Interviewer: The target is homoserine O-acetyltransferase from Microcystis.

Target sequence: MQVLEWALLYPEKTRSIAVIAASGRHSAWCIALGEAQRGAIYADPHWQGGNYALDRPPSRGLSAARMMAMTTYRSHASFESRFGREYGEGGEFTIARYLEYQGRKLVERFDANAYITLSRAMDRHDVTRTGKSYESVLQSIQQPTAIVAIDSDLLYPPVEQEELAKYIPNSELFWLRSPHGHDAFLMDGDMEALNDLLVTFGNGWEMGNGRGLGMVG

Starting minibinder: GLEELVEAIRRQPGVTAVRARRLGDDPDGMVLLQVYWEPFDPEIPAVAALDFPDDLTPEEIEEFARLLVRQ

Predicted structure:
């Protein structure tokens, strides 16, 4: 999303852009995921309507919100491959241990009010300006645009990138085939595949649109 | 250049790490950035990719870095 905003604000400073596993706005799907996470925080007895004491924050609610978020960062295949139905030493499923660990780590470094505020801001963020449609704004993007969809992404599903490719006039849709979902960005192999896709785009851009389209200024 | 951009991003509030990769050796080529920003999530980077002109002034580099991290 930040790359789209940069291209719209400073079109003369970018010759091409890549939009990777992202959308220009949160869909009803993303908003629903965020609302459920916020609901977990609200349900914590320490929530106090956001007026909790600093030494008694809604840690369980925040941990639960993080656990829900983490389920959208991977795919079914990734969870089955890494965790399956294995049990840890204490008799709990290893997937449950993983999520509890991730929840505790977030609680150690993040505030529940900040989580609420940030997730609401992401839901409300939209590349559109007052009085213009989403389609019209995307059609105004003139730079060569690589659009990369991750086939297993549950957070920003490929339909979101297909929509971008439909309306951005000088765009090309590429597929990153990965079992890791949105977490593909953390995997060295997926980042190498992403690099190869972007090099292919750059070569095609130079051949199809002419070299020397550098800065317009 | 790219090193100046990376340092400018590292100086922004809340940034804990930056990884950058330029595609090929083209100084005007696309840059893939992974920015670890604590208010967003210090363990999961924000990812951006765009052409980054080699001839930006220090002031333009700083403005770019602020815009990239402001959200």
């Amino acid at each position: 999303m930040q790359v789209l905003e940069w291209a719209l604000l400073y079109p003369e400073k970018t010759r091409s852009i890549a939009v990777i596993a992202a959308s220009g706005r949160h869909s009803a799907w993303c908003i629903a995921l965020g609302e459920a996470q916020r609901g977990a925080i609200y349900a914590d007895p320490h929530w106090q309507g956001g007026n909790y004491a600093l030494d008694r924050p809604p840690s369980r609610g925040l941990s639960a919100a993080r656990m829900m978020a983490m389920t959208t960062y991977r795919s079914h295949a990734s969870f089955e491959s890494r965790f399956g139905r294995e049990y840890g030493e204490g008799g709990e499923f290893t997937i449950a241990r993983y999520l509890e660990y991730q929840g505790r780590k977030l609680v150690e470094r993040f505030d529940a009010n900040a989580y609420i505020t940030l997730s609401r801001a992401m839901d409300r963020h939209d590349v559109t300006r007052t009085g213009k449609s989403y389609e019209s704004v995307l059609q105004s993007i003139q730079q060569p645009t690589a659009i990369v969809a991750i086939d297993s992404d549950l957070l920003y599903p490929p339909v979101e990138q297909e929509e971008l490719a439909k309306y951005i006039p000088n765009s090309e849709l590429f597929w990153l085939r990965s079992p890791h979902g949105h977490d593909a960005f953390l995997m060295d192999g997926d980042m190498e595949a992403l690099n190869d896709l972007l090099v292919t785009f750059g070569n095609g851009w130079e051949m199809g649109n002419g070299r020397g389209l550098g800065m317009v200024g | 250049g790219l090193e100046e951009l990376v340092e400018a991003i590292r100086r922004q509030p809340g940034v804990t790490a930056v990884r950058a990769r330029r595609l090929g050796d083209d100084p005007d080529g696309m840059v893939l950035l992974q920015v670890y920003w604590e208010p967003f999530d210090p363990e999961i980077p924000a990812v951006a990719a765009l052409d980054f002109p080699d001839d930006l002034t220090p002031e333009e580099i700083e403005e770019f870095a602020r815009l990239l991290v402001r959200q």

All structures and outcomes here are computed, with nothing measured at the bench.

What's the verdict on the binder edits M30H/A48G?

Designer: Unfavorable: predicted binding is weaker. M30 sits in a loop and A48 in the third strand. Neither this candidate nor the start can be placed reliably on the target, so contacts offer no explanation.

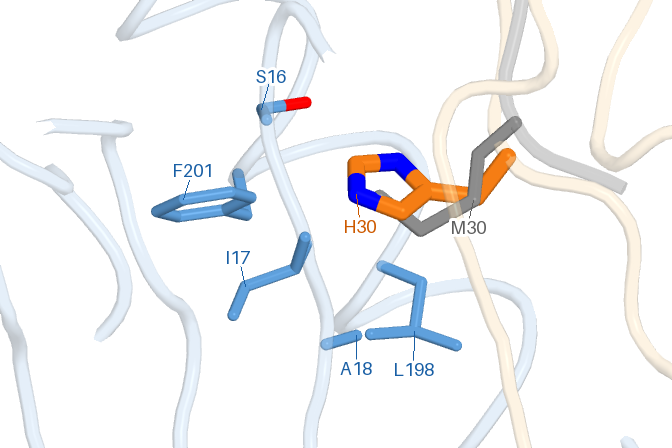
M30H near target S16, I17, A18, L198 and F201, with the old side chain gray, the new orange and target residues blue. Each close-up shows one of several predicted models, with close polar atoms joined by dashes; the text goes by what most predictions agree on, which may be fewer bonds.

Interviewer: Does R19K/R21V/V47L/D55Y impair binding?

Designer: Yes, modelled binding is impaired. The edits span the first and third strands and a loop, again with no dependable binding arrangement to interpret. The start remains the incumbent.

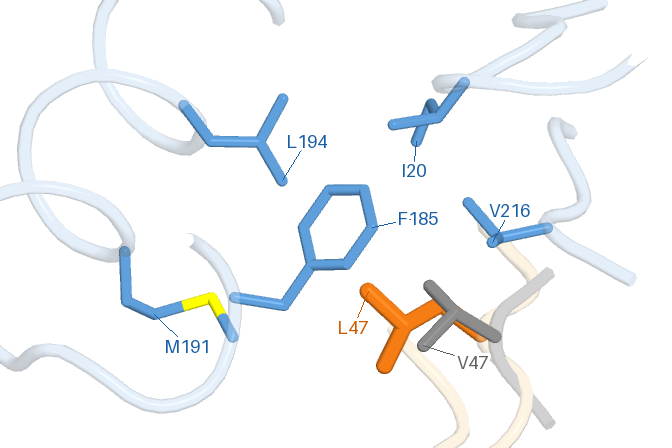
V47L near target I20, F185, M191 and L194.

Interviewer: Might D51N be expected to bind more poorly?

Designer: No, predicted binding is similar. Removing this charge from the third strand leaves the binder's placement uncertain, and the edit is not kept.

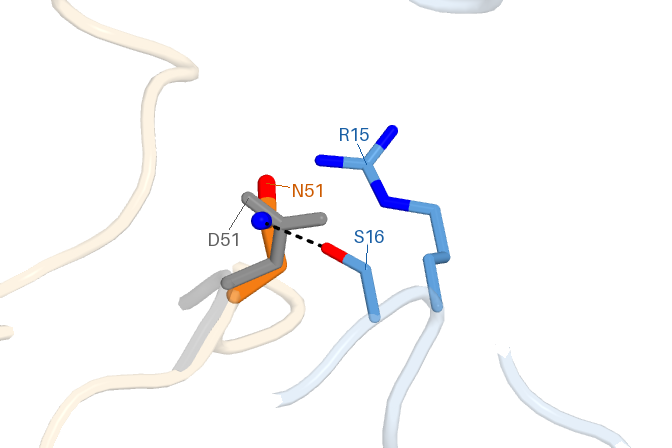
D51N beside target R15 and S16.

Interviewer: Compared with the incumbent, does P53A improve binding?

Designer: Yes, predicted binding improves greatly. The binder now has a credible placement, with loop residue A53 resting against target K13 and hydrogen-bonding to it, backbone to backbone. Proline lacks an amide hydrogen and restricts the chain's shape, so alanine plausibly frees this segment to pair with the target. This becomes the incumbent.

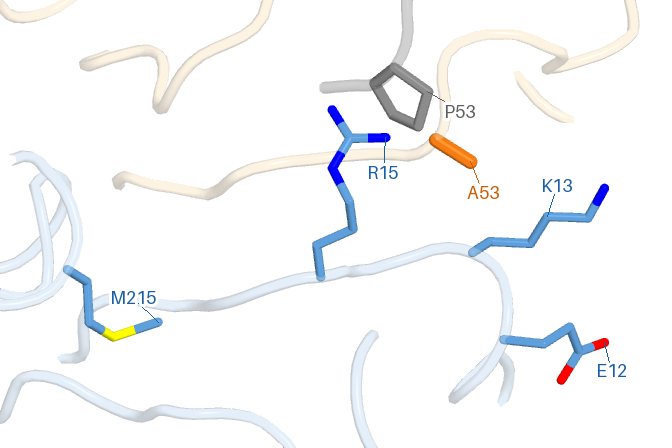
P53A near target E12, K13 and R15.

Interviewer: What's the verdict on D51N in this background?

Designer: Indifferent: no real change is predicted. Both residues pair their backbone with target strand residues R15 and S16. Asparagine trades the salt bridge to target R15 for a hydrogen bond, suggesting the charge is dispensable. The incumbent stays.

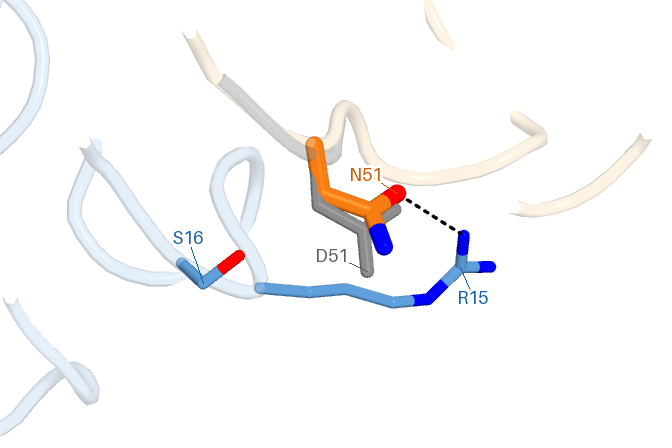
D51N with target R15 and S16.

Interviewer: Does D51V impair binding?

Designer: Yes, severely, in the prediction. Where D51 pairs with the target strand, the valine candidate has no trustworthy placement and is dropped. Valine generally suits strands, so I infer that the spot beside target R15 needs the polarity that aspartate and asparagine share.

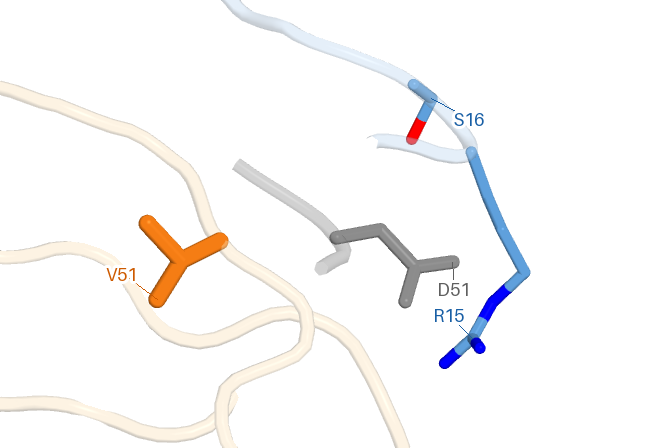
D51V laid onto the earlier design's pose, beside target R15 and S16.

Interviewer: Might F52K bind more poorly?

Designer: Yes, far poorer binding is expected, and F52 stays. This third-strand residue makes a backbone hydrogen bond to target R15, while with lysine the binder's position becomes uncertain. That bond doesn't explain a side-chain preference, but the aromatic ring may help support the strand.

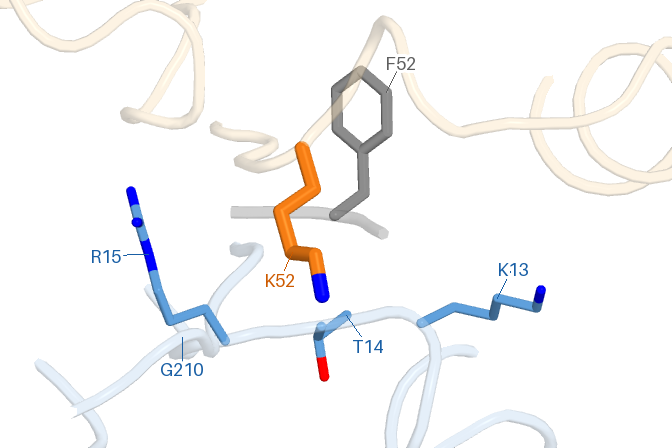
F52K near target K13, T14 and R15.

Interviewer: Does D41N/E43W/L50Q/L67H improve on the incumbent?

Designer: No, computed binding declines sharply. In the incumbent, loop residue D41 touches target Y73, and E43 hydrogen-bonds to target Y98 and Q102. Strand residue L50 meets target I17, and L67 in the second helix lies against target W6, L9 and Y10. The candidate has no reliable placement. Making those leucines polar may spoil hydrophobic contacts, but no single edit can be blamed.

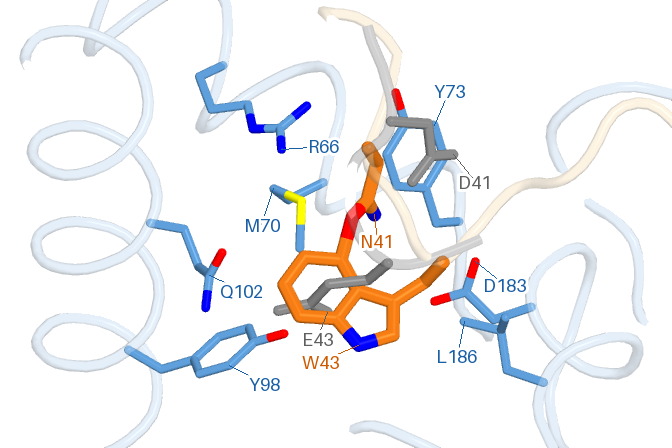
E43W and D41N near target R66, Y73, Y98 and Q102.

Interviewer: What's the verdict on D51Y?

Designer: Strongly unfavorable: predicted binding is much weaker. No convincing arrangement replaces D51's pairing with target R15 and S16, and the incumbent stands. Together with valine and asparagine, tyrosine suggests that this side chain should be compact as well as polar.

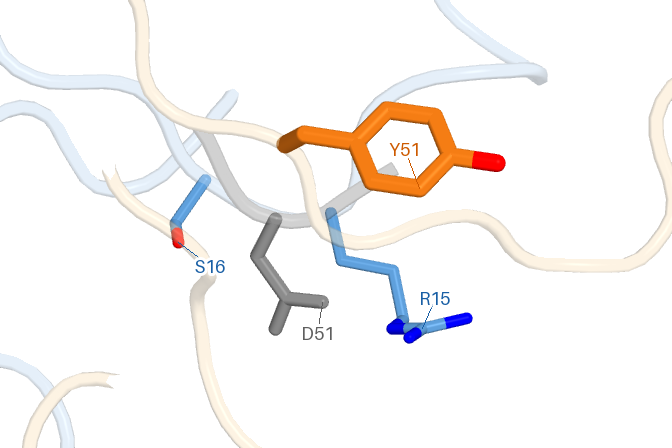
D51Y laid onto the earlier design's pose, beside target R15 and S16.

Interviewer: Does Q34E/D51N impair binding?

Designer: No, it improves predicted binding, and both edits carry forward. Position 34, in the second strand, touches target M191 before and after. N51 keeps the backbone pairing without the salt bridge, and binder I44 gains contact with target F185. Since D51N alone changes little, Q34E seems to matter, alone or in combination, though its contacts don't show why.

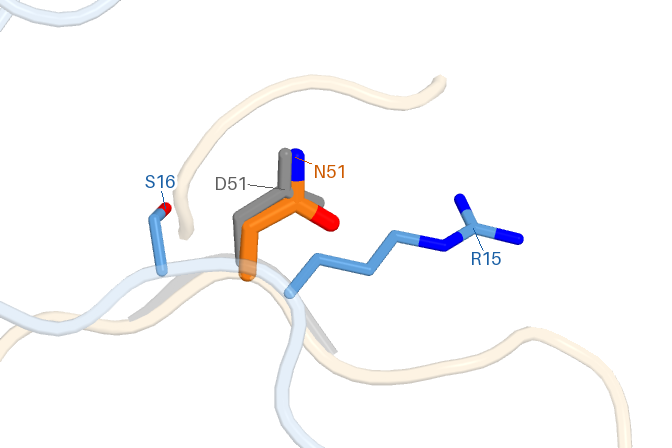
D51N next to target R15 and S16.

Interviewer: Might M30P/I44G/A53S/F64L bind more poorly?

Designer: Yes, much poorer binding is expected, so none is kept. Binder M30 nestles among target S16, I17, A18, L198 and F201, whereas proline only grazes S16. Loop residue I44 contacts target Y73, D183, F185 and L186, whereas glycine just brushes L186. S53 preserves alanine's contacts with target K13. In the second helix, L64 still meets target W6 but loses the backbone hydrogen bond to it and the contact with target Y10. Lost hydrophobic burial is a likely cause, though the edits aren't separated.

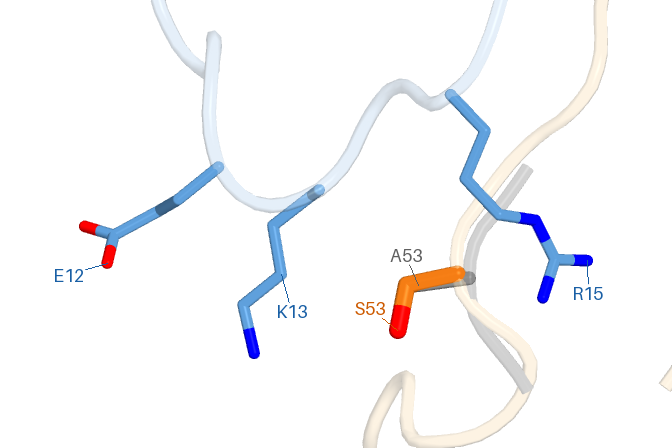
A53S near target E12, K13 and R15.

Interviewer: Against the incumbent, does W37N/F52W improve binding?

Designer: Yes, modelled binding improves, making this the incumbent. In the second strand, W37 leans on target L118, while N37 has no lasting target contact. F52 only skims target K13 and R15, but W52 reaches target W6. That aromatic contact may outweigh the loss, although either edit could be responsible.

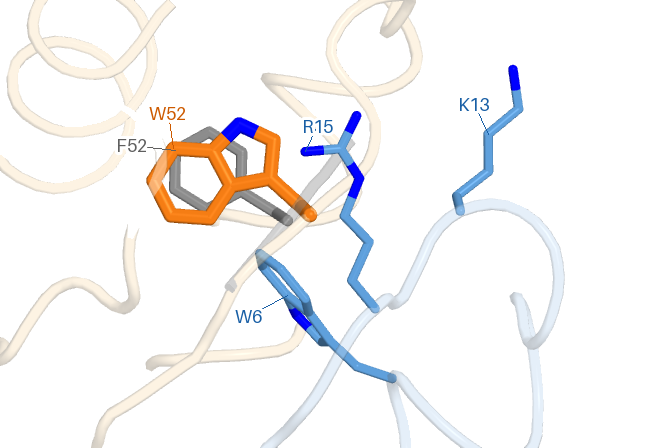
F52W near target W6, K13 and R15.

Interviewer: What's the verdict on D41N/W52F/E60W/I61R?

Designer: Favorable: predicted binding is stronger, and all are kept. In the second helix, E60's salt bridge with target K13 gives way to W60 lying against target W6, Y10 and K13. A broad ring plausibly suits those aromatics and the lysine's hydrocarbon stem. The restored F52 also reaches target W6, so that contact doesn't require tryptophan. N41 gives up aspartate's salt bridge to target R66 and hydrogen bond to target Y73, while position 61 has no persistent contact either way. The credit belongs to the set.

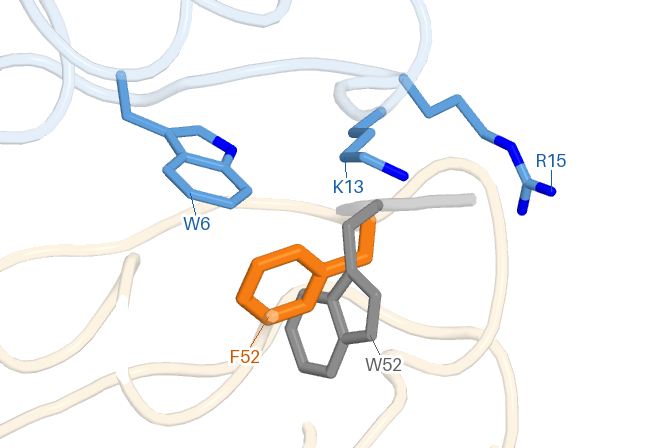
W52F near target W6, K13 and R15.

Interviewer: Does L50F/F64L impair binding?

Designer: Yes, computed binding is impaired, and the incumbent holds. F50 keeps leucine's contact with target I17 and adds target W6. L64 stays against that tryptophan and gains a backbone hydrogen bond to it, but binder W60 loses touch with it. The side chains may be competing for space, though neither edit is isolated.

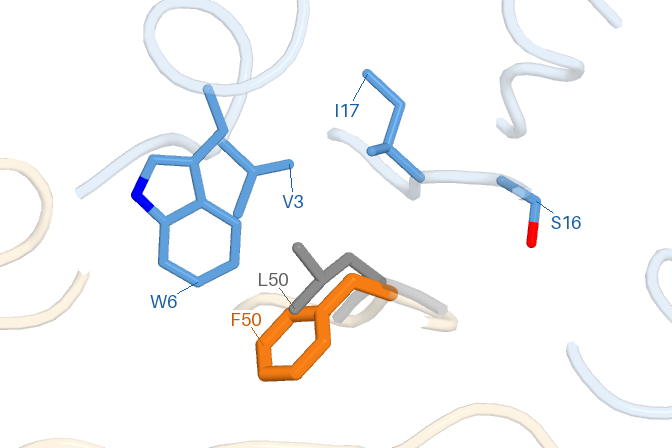
L50F near target V3, W6, S16 and I17.

Interviewer: Might I44L/L50F bind more poorly?

Designer: No, similar binding is expected, and neither edit is adopted. Like isoleucine, L44 contacts target Y73, F185 and L186. F50 extends beyond target I17 to V3, W6 and T14, while binder E38 loses its salt bridge with target R109. Gains and losses may cancel.

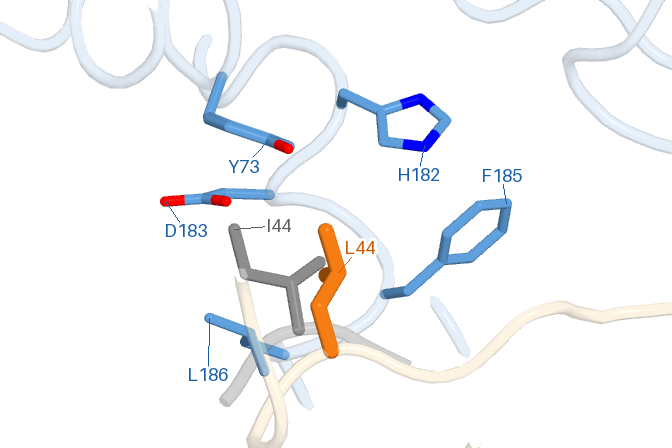
I44L near target Y73, F185 and L186.

Interviewer: Which design is best overall?

Designer: The incumbent carrying Q34E/W37N/D41N/D51N/P53A/E60W/I61R. It is predicted to bind far better than the start, with a confidently modelled interface.

Final sequence: GLEELVEAIRRQPGVTAVRARRLGDDPDGMVLLEVYNEPFNPEIPAVAALNFADDLTPEWREEFARLLVRQ

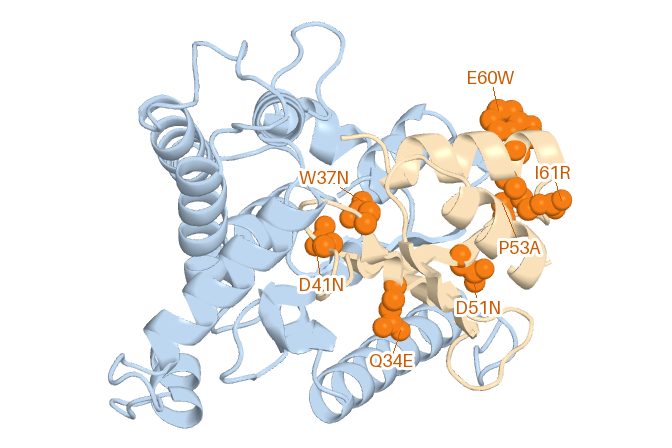
The final complex, with the target pale blue, the binder pale orange and side chains that differ from the start as orange spheres.

Interviewer: What does this target want from a binder?

Designer: The predictions favor backbone pairing, with binder A49, N51 and A53 running along target A18, S16, R15 and K13. They prefer alanine to proline at binder position 53, a compact polar residue at 51 and an aromatic at 52.

They also favor hydrophobic cover around that pairing, though this evidence comes from contacts and combined edits. Binder M30 and L50 meet target I17, with M30 also reaching target L198 and F201. Isoleucine or leucine at 44 covers target Y73, F185 and L186, and binder P39 and F40 sit against target Y115 and L118. Binder F52, W60, F64 and L67 gather around the target's W6 and Y10 patch.

The predictions argue against valine or tyrosine at binder position 51 and lysine at 52. Less specifically, they disfavor combinations that shrink M30 and I44, make L50 and L67 polar, or pair L50F with F64L.